# A minibinder on the surface of a high-potential iron-sulfur protein

The surface covered by the binder was a patch of nonpolar side chains, drawn from a short helix and several loops and bordered by polar groups. It belonged to a high-potential iron-sulfur protein from Gammaproteobacteria.

Target sequence: MPKIKESDPIAQSLKYVHDASSVDPAQRANPAADQTCANCALVQGPDGDEWRPCQIFPGKLVNAAGWCSVWAPQA

The starting 84-residue minibinder met this surface with helices 1 and 3: SDEEEEIKRMIKAAAYWALKVYAKKAKDEEIKRIAERAKDEYKEKIDKIPAGEAPDFVIKVQKLYNKGDADALEKLVDDFLAEF

Predicted starting complex, target first:
Amino acid sequence: MPKIKESDPIAQSLKYVHDASSVDPAQRANPAADQTCANCALVQGPDGDEWRPCQIFPGKLVNAAGWCSVWAPQA
Amino acid sequence: SDEEEEIKRMIKAAAYWALKVYAKKAKDEEIKRIAERAKDEYKEKIDKIPAGEAPDFVIKVQKLYNKGDADALEKLVDDFLAEF
């Protein structure tokens, strides 16, 4: 399964980045940099994997340290 | 093109999925009521919502949800969804 590219149109539209620390904290609701794909409600696949499927990006892997504009907390 | 329309649908579906999470996770009764209404009305109007506006709406919901500001959250939801 291919890794998503930050340049992919869907990734650009959802402001996806491979490294959440590169995002302006004002874009995230929590000033801490703890919002990542690894703790997002929408990420799939095994915890601990560096590259994981995401229900937002069918057929693509996201970086577990990444972030996008529709990040949502796990339950 | 067909690919562009698919991307627009994916963007709007992603925003809907995030709204569902906030509605499910909400502990405060008033916040939960507002978040549930936002989720339901967004879904009802999803075809009319511009894909470019959906992610920004989610970010604003998240910020007000985290503050626990029910009045501001309800105003945001009302103002956004009234356009469609």
């Amino acid at each position: 399964m291919p890794k998503i590219k930050e340049s992919d149109p869907i990734a650009q539209s959802l402001k996806y980045v491979h490294d959440a620390s590169s995002v302006d904290p004002a874009q995230r609701a929590n000033p801490a940099a703890d919002q990542t794909c690894a703790n997002c409600a929408l990420v799939q696949g095994p915890d601990g994997d560096e590259w994981r499927p995401c229900q937002i990006f069918p057929g693509k892997l996201v970086n577990a340290a990444g972030w996008c504009s529709v990040w949502a907390p796990q339950a | 093109s067909d690919e562009e329309e698919e991307i627009k649908r994916m963007i709007k579906a992603a925003a809907y999925w995030a709204l569902k999470v906030y509605a499910k996770k909400a502990k405060d009764e008033e916040i939960k009521r507002i978040a549930e209404r936002a989720k339901d009305e967004y879904k009802e109007k999803i075809d009319k919502i511009p894909a470019g506006e959906a992610p920004d709406f989610v970010i604003k919901v998240q910020k007000l949800y985290n503050k626990g500001d029910a009045d501001a959250l309800e105003k945001l939801v009302d103002d956004f969804l009234a356009e469609f």

Each mutant was built on the running best and compared with it. All structures and effects on binding were computed rather than measured.

## The edge of the site at target residues W71 to A75

In helix 1, binder Y22 hydrogen-bonded to the backbone of target W71 and lay against A72 and P73. The swap Y22->N was strongly disfavored by the calculation. Asparagine only grazed P73, probably being too short to replace either the ring or its hydroxyl.

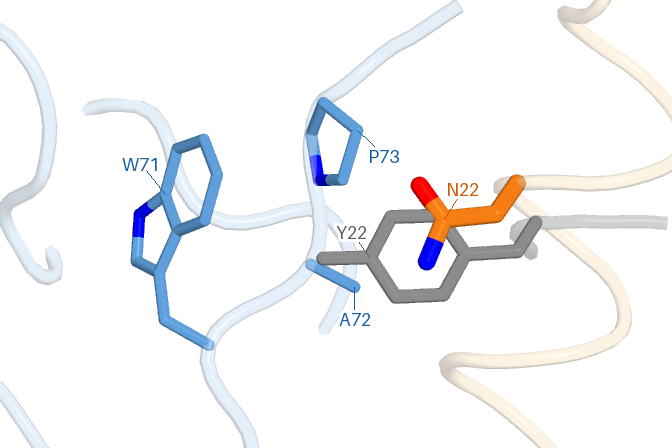
Y22->N beside target W71, A72 and P73, with the old side chain gray, the new one orange and target residues blue. These views use one predicted model apiece and draw its polar contacts as dashes; the text goes by what most predictions agree on, which may be fewer bonds.

Y22->F removed just the hydroxyl that reached target W71. It was predicted to weaken binding, though less severely. The ring still met A72 and P73, but the hydrogen bond disappeared, as did those from binder Q62 to the target backbone. Both ring and hydroxyl therefore appeared to contribute.

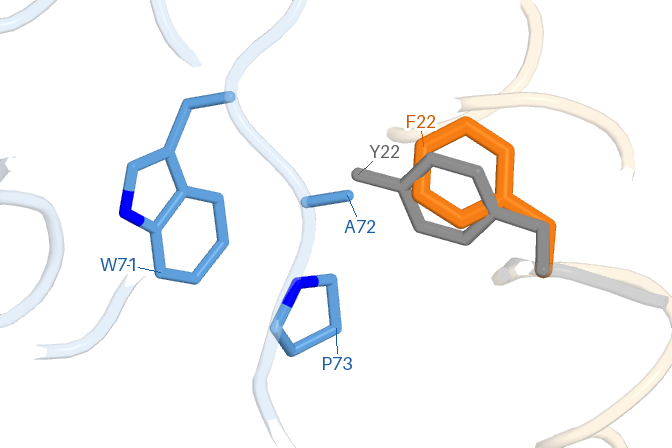
Y22->F with target W71, A72 and P73.

The next mutant paired A15->I, at a helix 1 residue that skimmed target V70, with K25->M, at one that rested on P73. It was expected to be a much weaker binder. No reliable placement on the target emerged, and neither swap could be blamed separately.

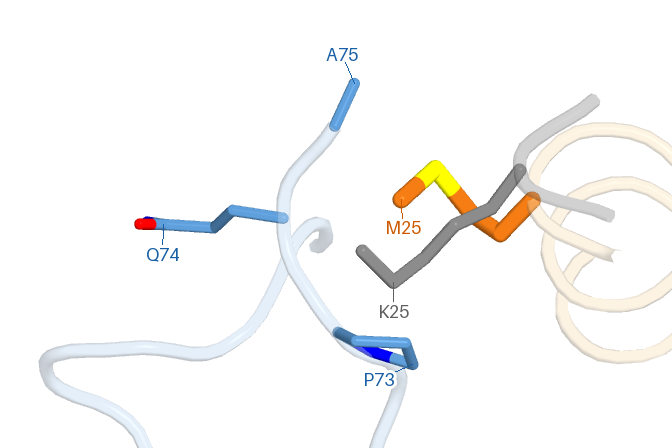
K25->M near target P73, Q74 and A75.

## The nonpolar patch around target I10, I56 and V70

Binder A14, in helix 1, sat against target I56. The swap A14->P was predicted to be highly deleterious, and the complex could not be modelled with confidence. Proline lacks a backbone amide hydrogen and adds a ring, so it may have distorted the helix or crowded the contact.

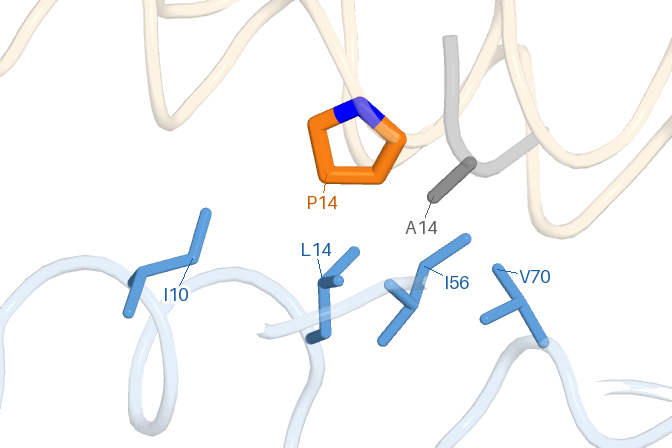
A14->P among target I10, L14, I56 and V70.

A14->S, again facing target I56, was combined with Q62->I in helix 3. The glutamine had touched target A29 and hydrogen-bonded to Q35 and the backbones of A29 and W71. The calculation strongly disfavored the pair. Serine kept the I56 contact and bonded to its backbone, while isoleucine met A29 and V70 without hydrogen bonds. Losing the glutamine's polar network was a plausible cost, but serine could also have contributed.

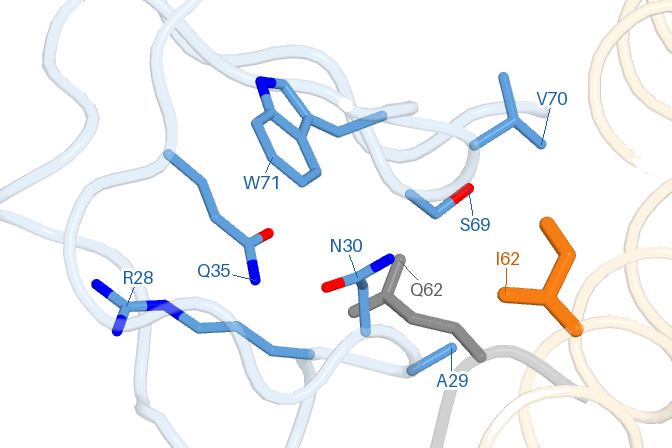
Q62->I with target A29, Q35, V70 and W71.

V58->L lengthened a helix 3 side chain that leaned on target V70. This swap was expected to hurt greatly. Leucine still touched V70, so the contacts offered no explanation.

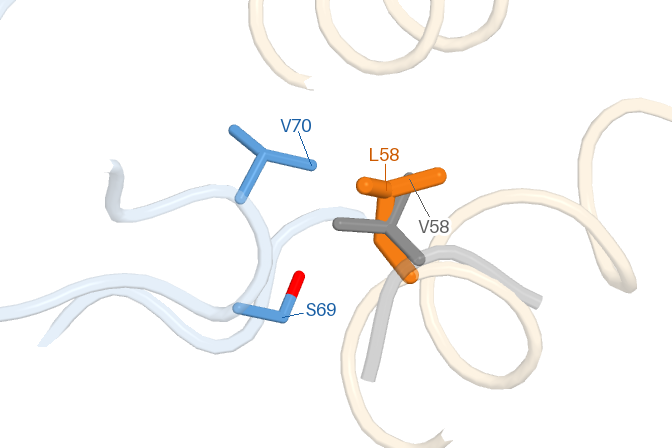
V58->L beside target S69 and V70.

In helix 1, binder M10 lay against target I10 and P58. M10->F was predicted to weaken binding sharply. The ring retained both partners and added I56 and F57, but binder Q62 lost its hydrogen bonds to the backbones of target A29 and W71. A rigid, bulkier group may have shifted the binder at the expense of distant bonds.

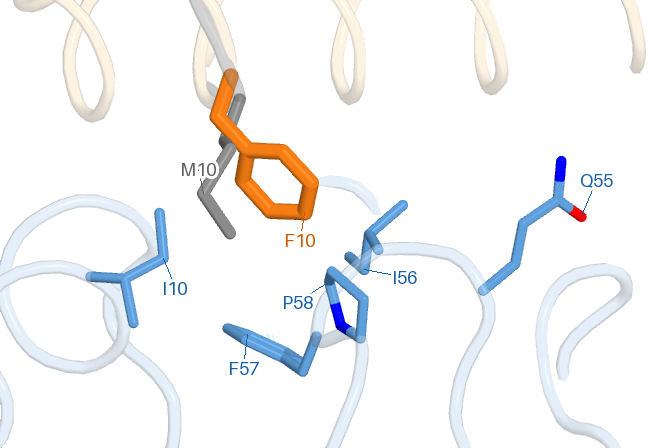
M10->F with target I10, I56, F57 and P58.

A14->D replaced the methyl group facing target I56 with an acidic side chain. The mutant was heavily disfavored by the calculation, which found no dependable binding arrangement. Burying a larger, charged group among nonpolar residues was the likely difficulty.

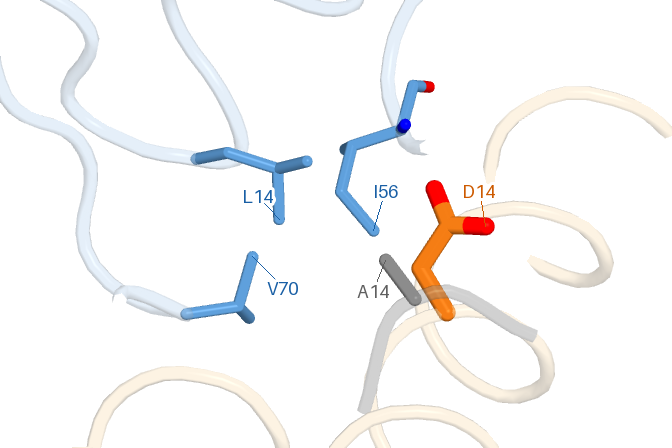
A14->D near target L14, I56 and V70.

M10->Q put a polar chain of similar length where methionine had met target I10 and P58. It was predicted to be deleterious. Glutamine merely brushed I10 and no longer reached P58. Together with the phenylalanine mutant, this suggested a need for both nonpolar character and flexibility.

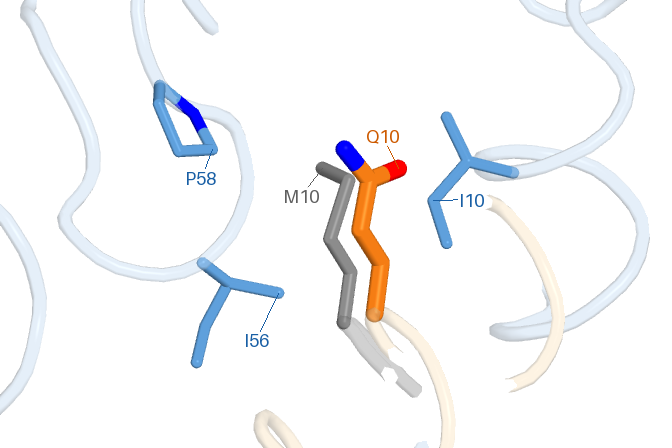
M10->Q with target I10, I56 and P58.

A18->D and K63->N came together. Binder A18 had contacted target V70, while K63, in helix 3, had touched A29 and bonded to the backbone of A26. A far weaker binder was expected, and its position on the target was uncertain. A charge against V70 seemed a likely cause, although neither swap was tested alone.

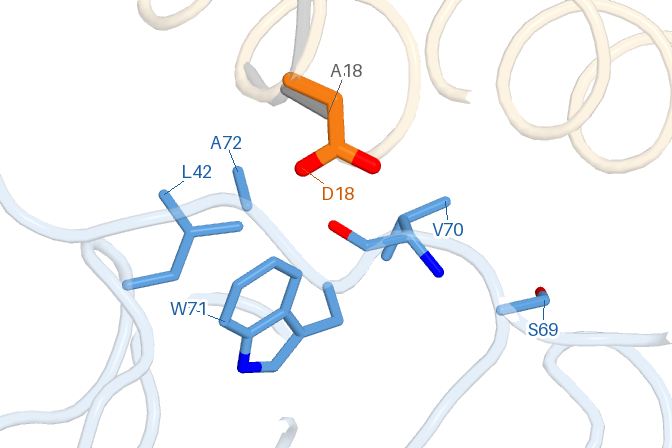
A18->D laid onto the earlier design's pose, near target L42, V70 and W71.

A14->V kept the residue opposite target I56 nonpolar but made it branched. It was predicted to be severely deleterious, and no convincing complex resulted. Every replacement tried here was larger than alanine, which suggested that the helix approached too closely to admit extra bulk.

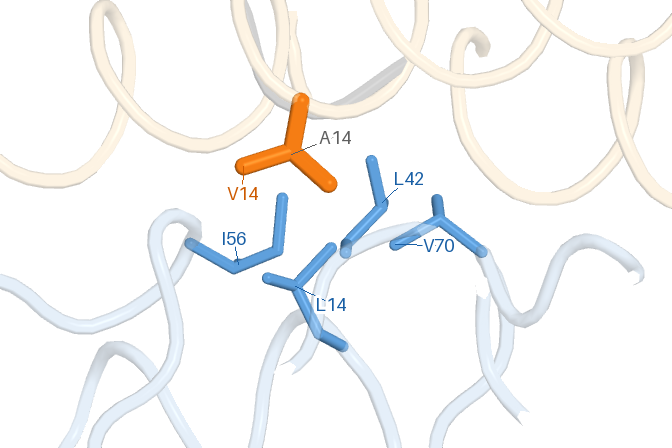
A14->V laid onto the earlier design's pose, among target L14, L42, I56 and V70.

Binder I11 nestled against I10, S13 and L14 of the target's helix. The swap I11->L was expected to hurt. Leucine kept the same partners, leaving the cause unclear, though its different branching may have fitted less well. The starting design remained the running best.

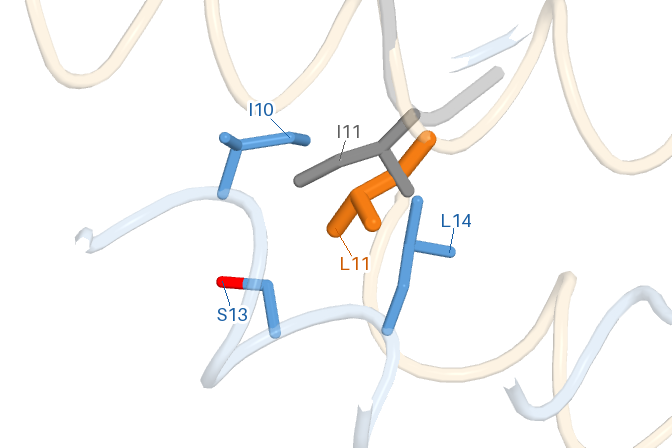
I11->L against target I10, S13 and L14.

## The rim of the interface and its surroundings

Q62->A removed the binder amide that bonded to target Q35 and the backbones of A29 and W71. The calculation disfavored it. Alanine made only marginal contact with A29, consistent with a role for hydrogen bonding at this position.

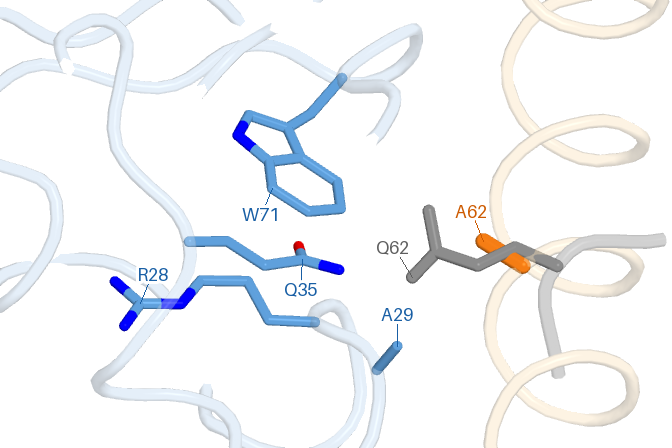
Q62->A with target R28, A29, Q35 and W71.

Binder A13, in helix 1, had no persistent contact with the target. A13->R was predicted to be beneficial, and the mutant became the running best. Arginine found no lasting partner either, so direct contacts did not explain the gain. Longer-range electrostatics or an effect within the binder remained possible.

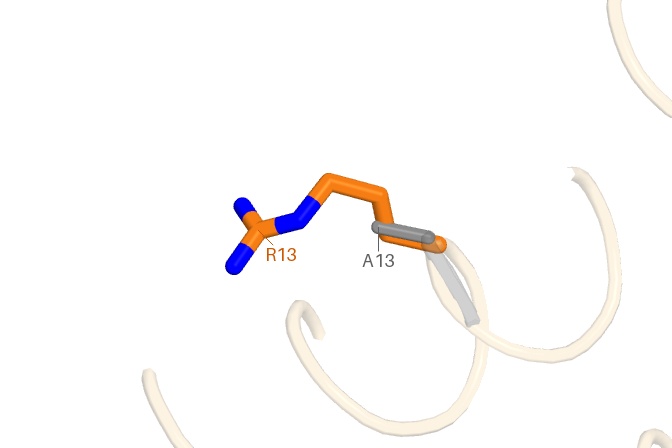
A13->R, with no target residue close enough to be drawn.

With R13 in place, K25->V and K63->R were made together. Binder K25 now only skirted target P73, Q74 and A75, while K63 still touched A29 and bonded to the backbone of A26. The pair was predicted to strengthen binding and was carried forward. Valine settled against A75, and arginine preserved the contacts at position 63. Elsewhere, binder Q62 gained packing against target W71 but lost its bond to A29, and binder V58 left target V70. Firmer nonpolar contact at position 25 may have helped, but the credit could not be divided.

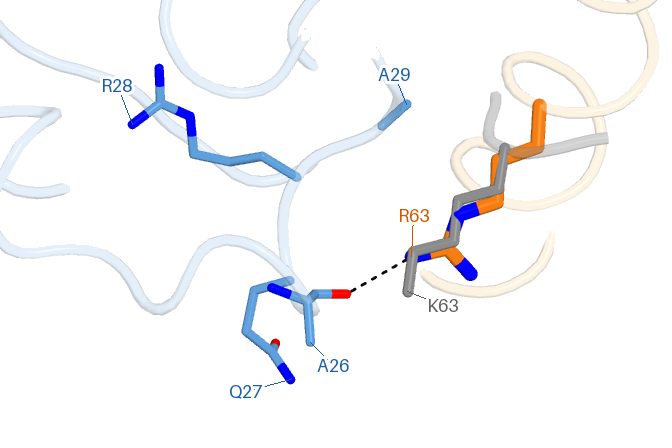
K63->R beside target A26, Q27, R28 and A29.

In this running best, binder Q62 lay against target A29 and W71 and bonded to Q35 and the W71 backbone. Q62->N, which shortened the side chain by one carbon, was favored by the calculation and retained. Asparagine gave up W71 but kept the A29 contact and the Q35 bond. Binder V58 regained target V70, and binder A14 reached L14 and V70. The shorter amide may have let the helices settle closer while preserving a bond that alanine and isoleucine could not make.

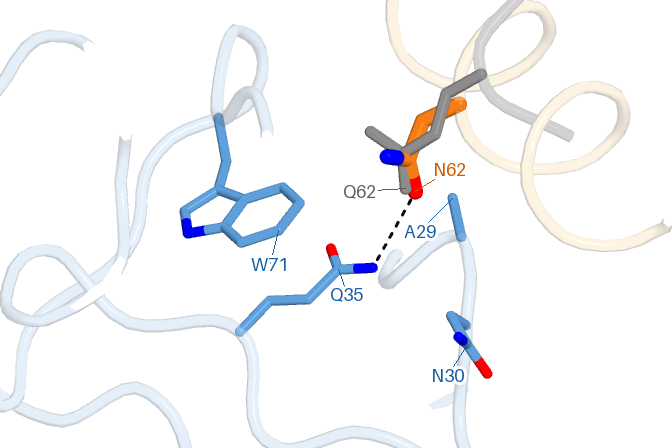
Q62->N with target A29, N30, Q35 and W71.

D56->N neutralized a helix 3 residue that had formed a salt bridge with target K15 in the starting design but scarcely reached it in the running best. The swap was expected to hurt badly and was not kept. Asparagine made similarly faint contact, so the contacts did not account for the loss, although attraction between the charges may have mattered at a distance.

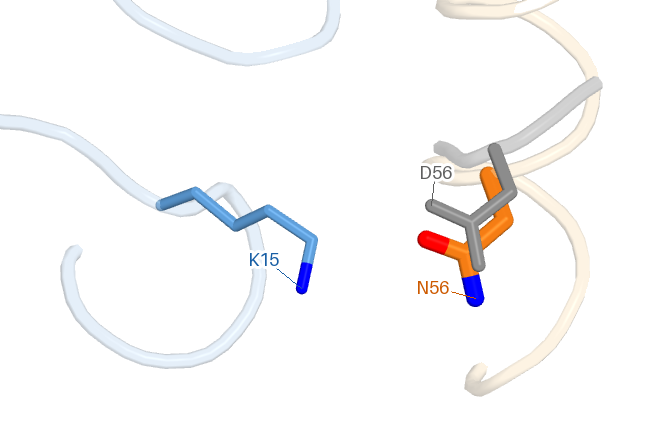
D56->N near target K15.

## The interface as a whole

The best design carried A13->R, K25->V, Q62->N and K63->R. It was expected to be a much stronger binder than the starting design, and its interface was modelled with confidence.

Final sequence: SDEEEEIKRMIKRAAYWALKVYAKVAKDEEIKRIAERAKDEYKEKIDKIPAGEAPDFVIKVNRLYNKGDADALEKLVDDFLAEF

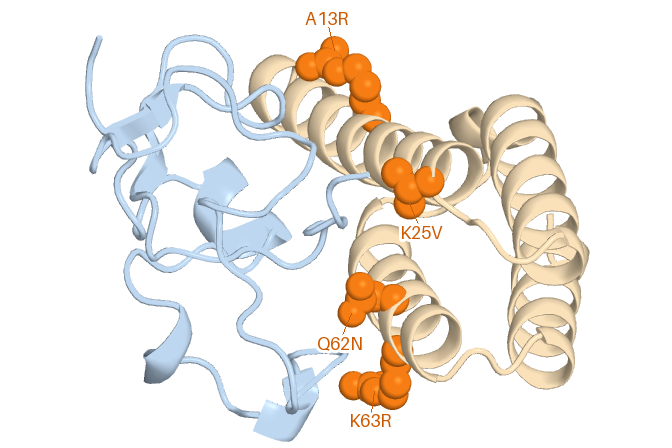
The final complex, with the target pale blue, the binder pale orange and side chains that differ from the start as orange spheres.

The predictions favored a closely fitted, largely nonpolar face on binder helix 1. It offered alanine at 14 and probably 18 against target I56 and V70, flexible methionine at 10 and isoleucine at 11 against the target's helix, and tyrosine at 22 to reach the W71 backbone. Binder I7, W17, V21 and I59 also made contact but were never varied.

On helix 3, the calculations preferred valine at 58, an acid at 56 near target K15, and a short amide at 62 for target Q35. Arginine at binder position 13 was favored alone, whereas V25 and R63 were supported only as a pair. The predictions argued against bulk, charge or proline at 14, an aromatic or polar group at 10, leucine at 11 or 58, loss of the hydroxyl at 22 or the charge at 56, and, less certainly, an acid at 18.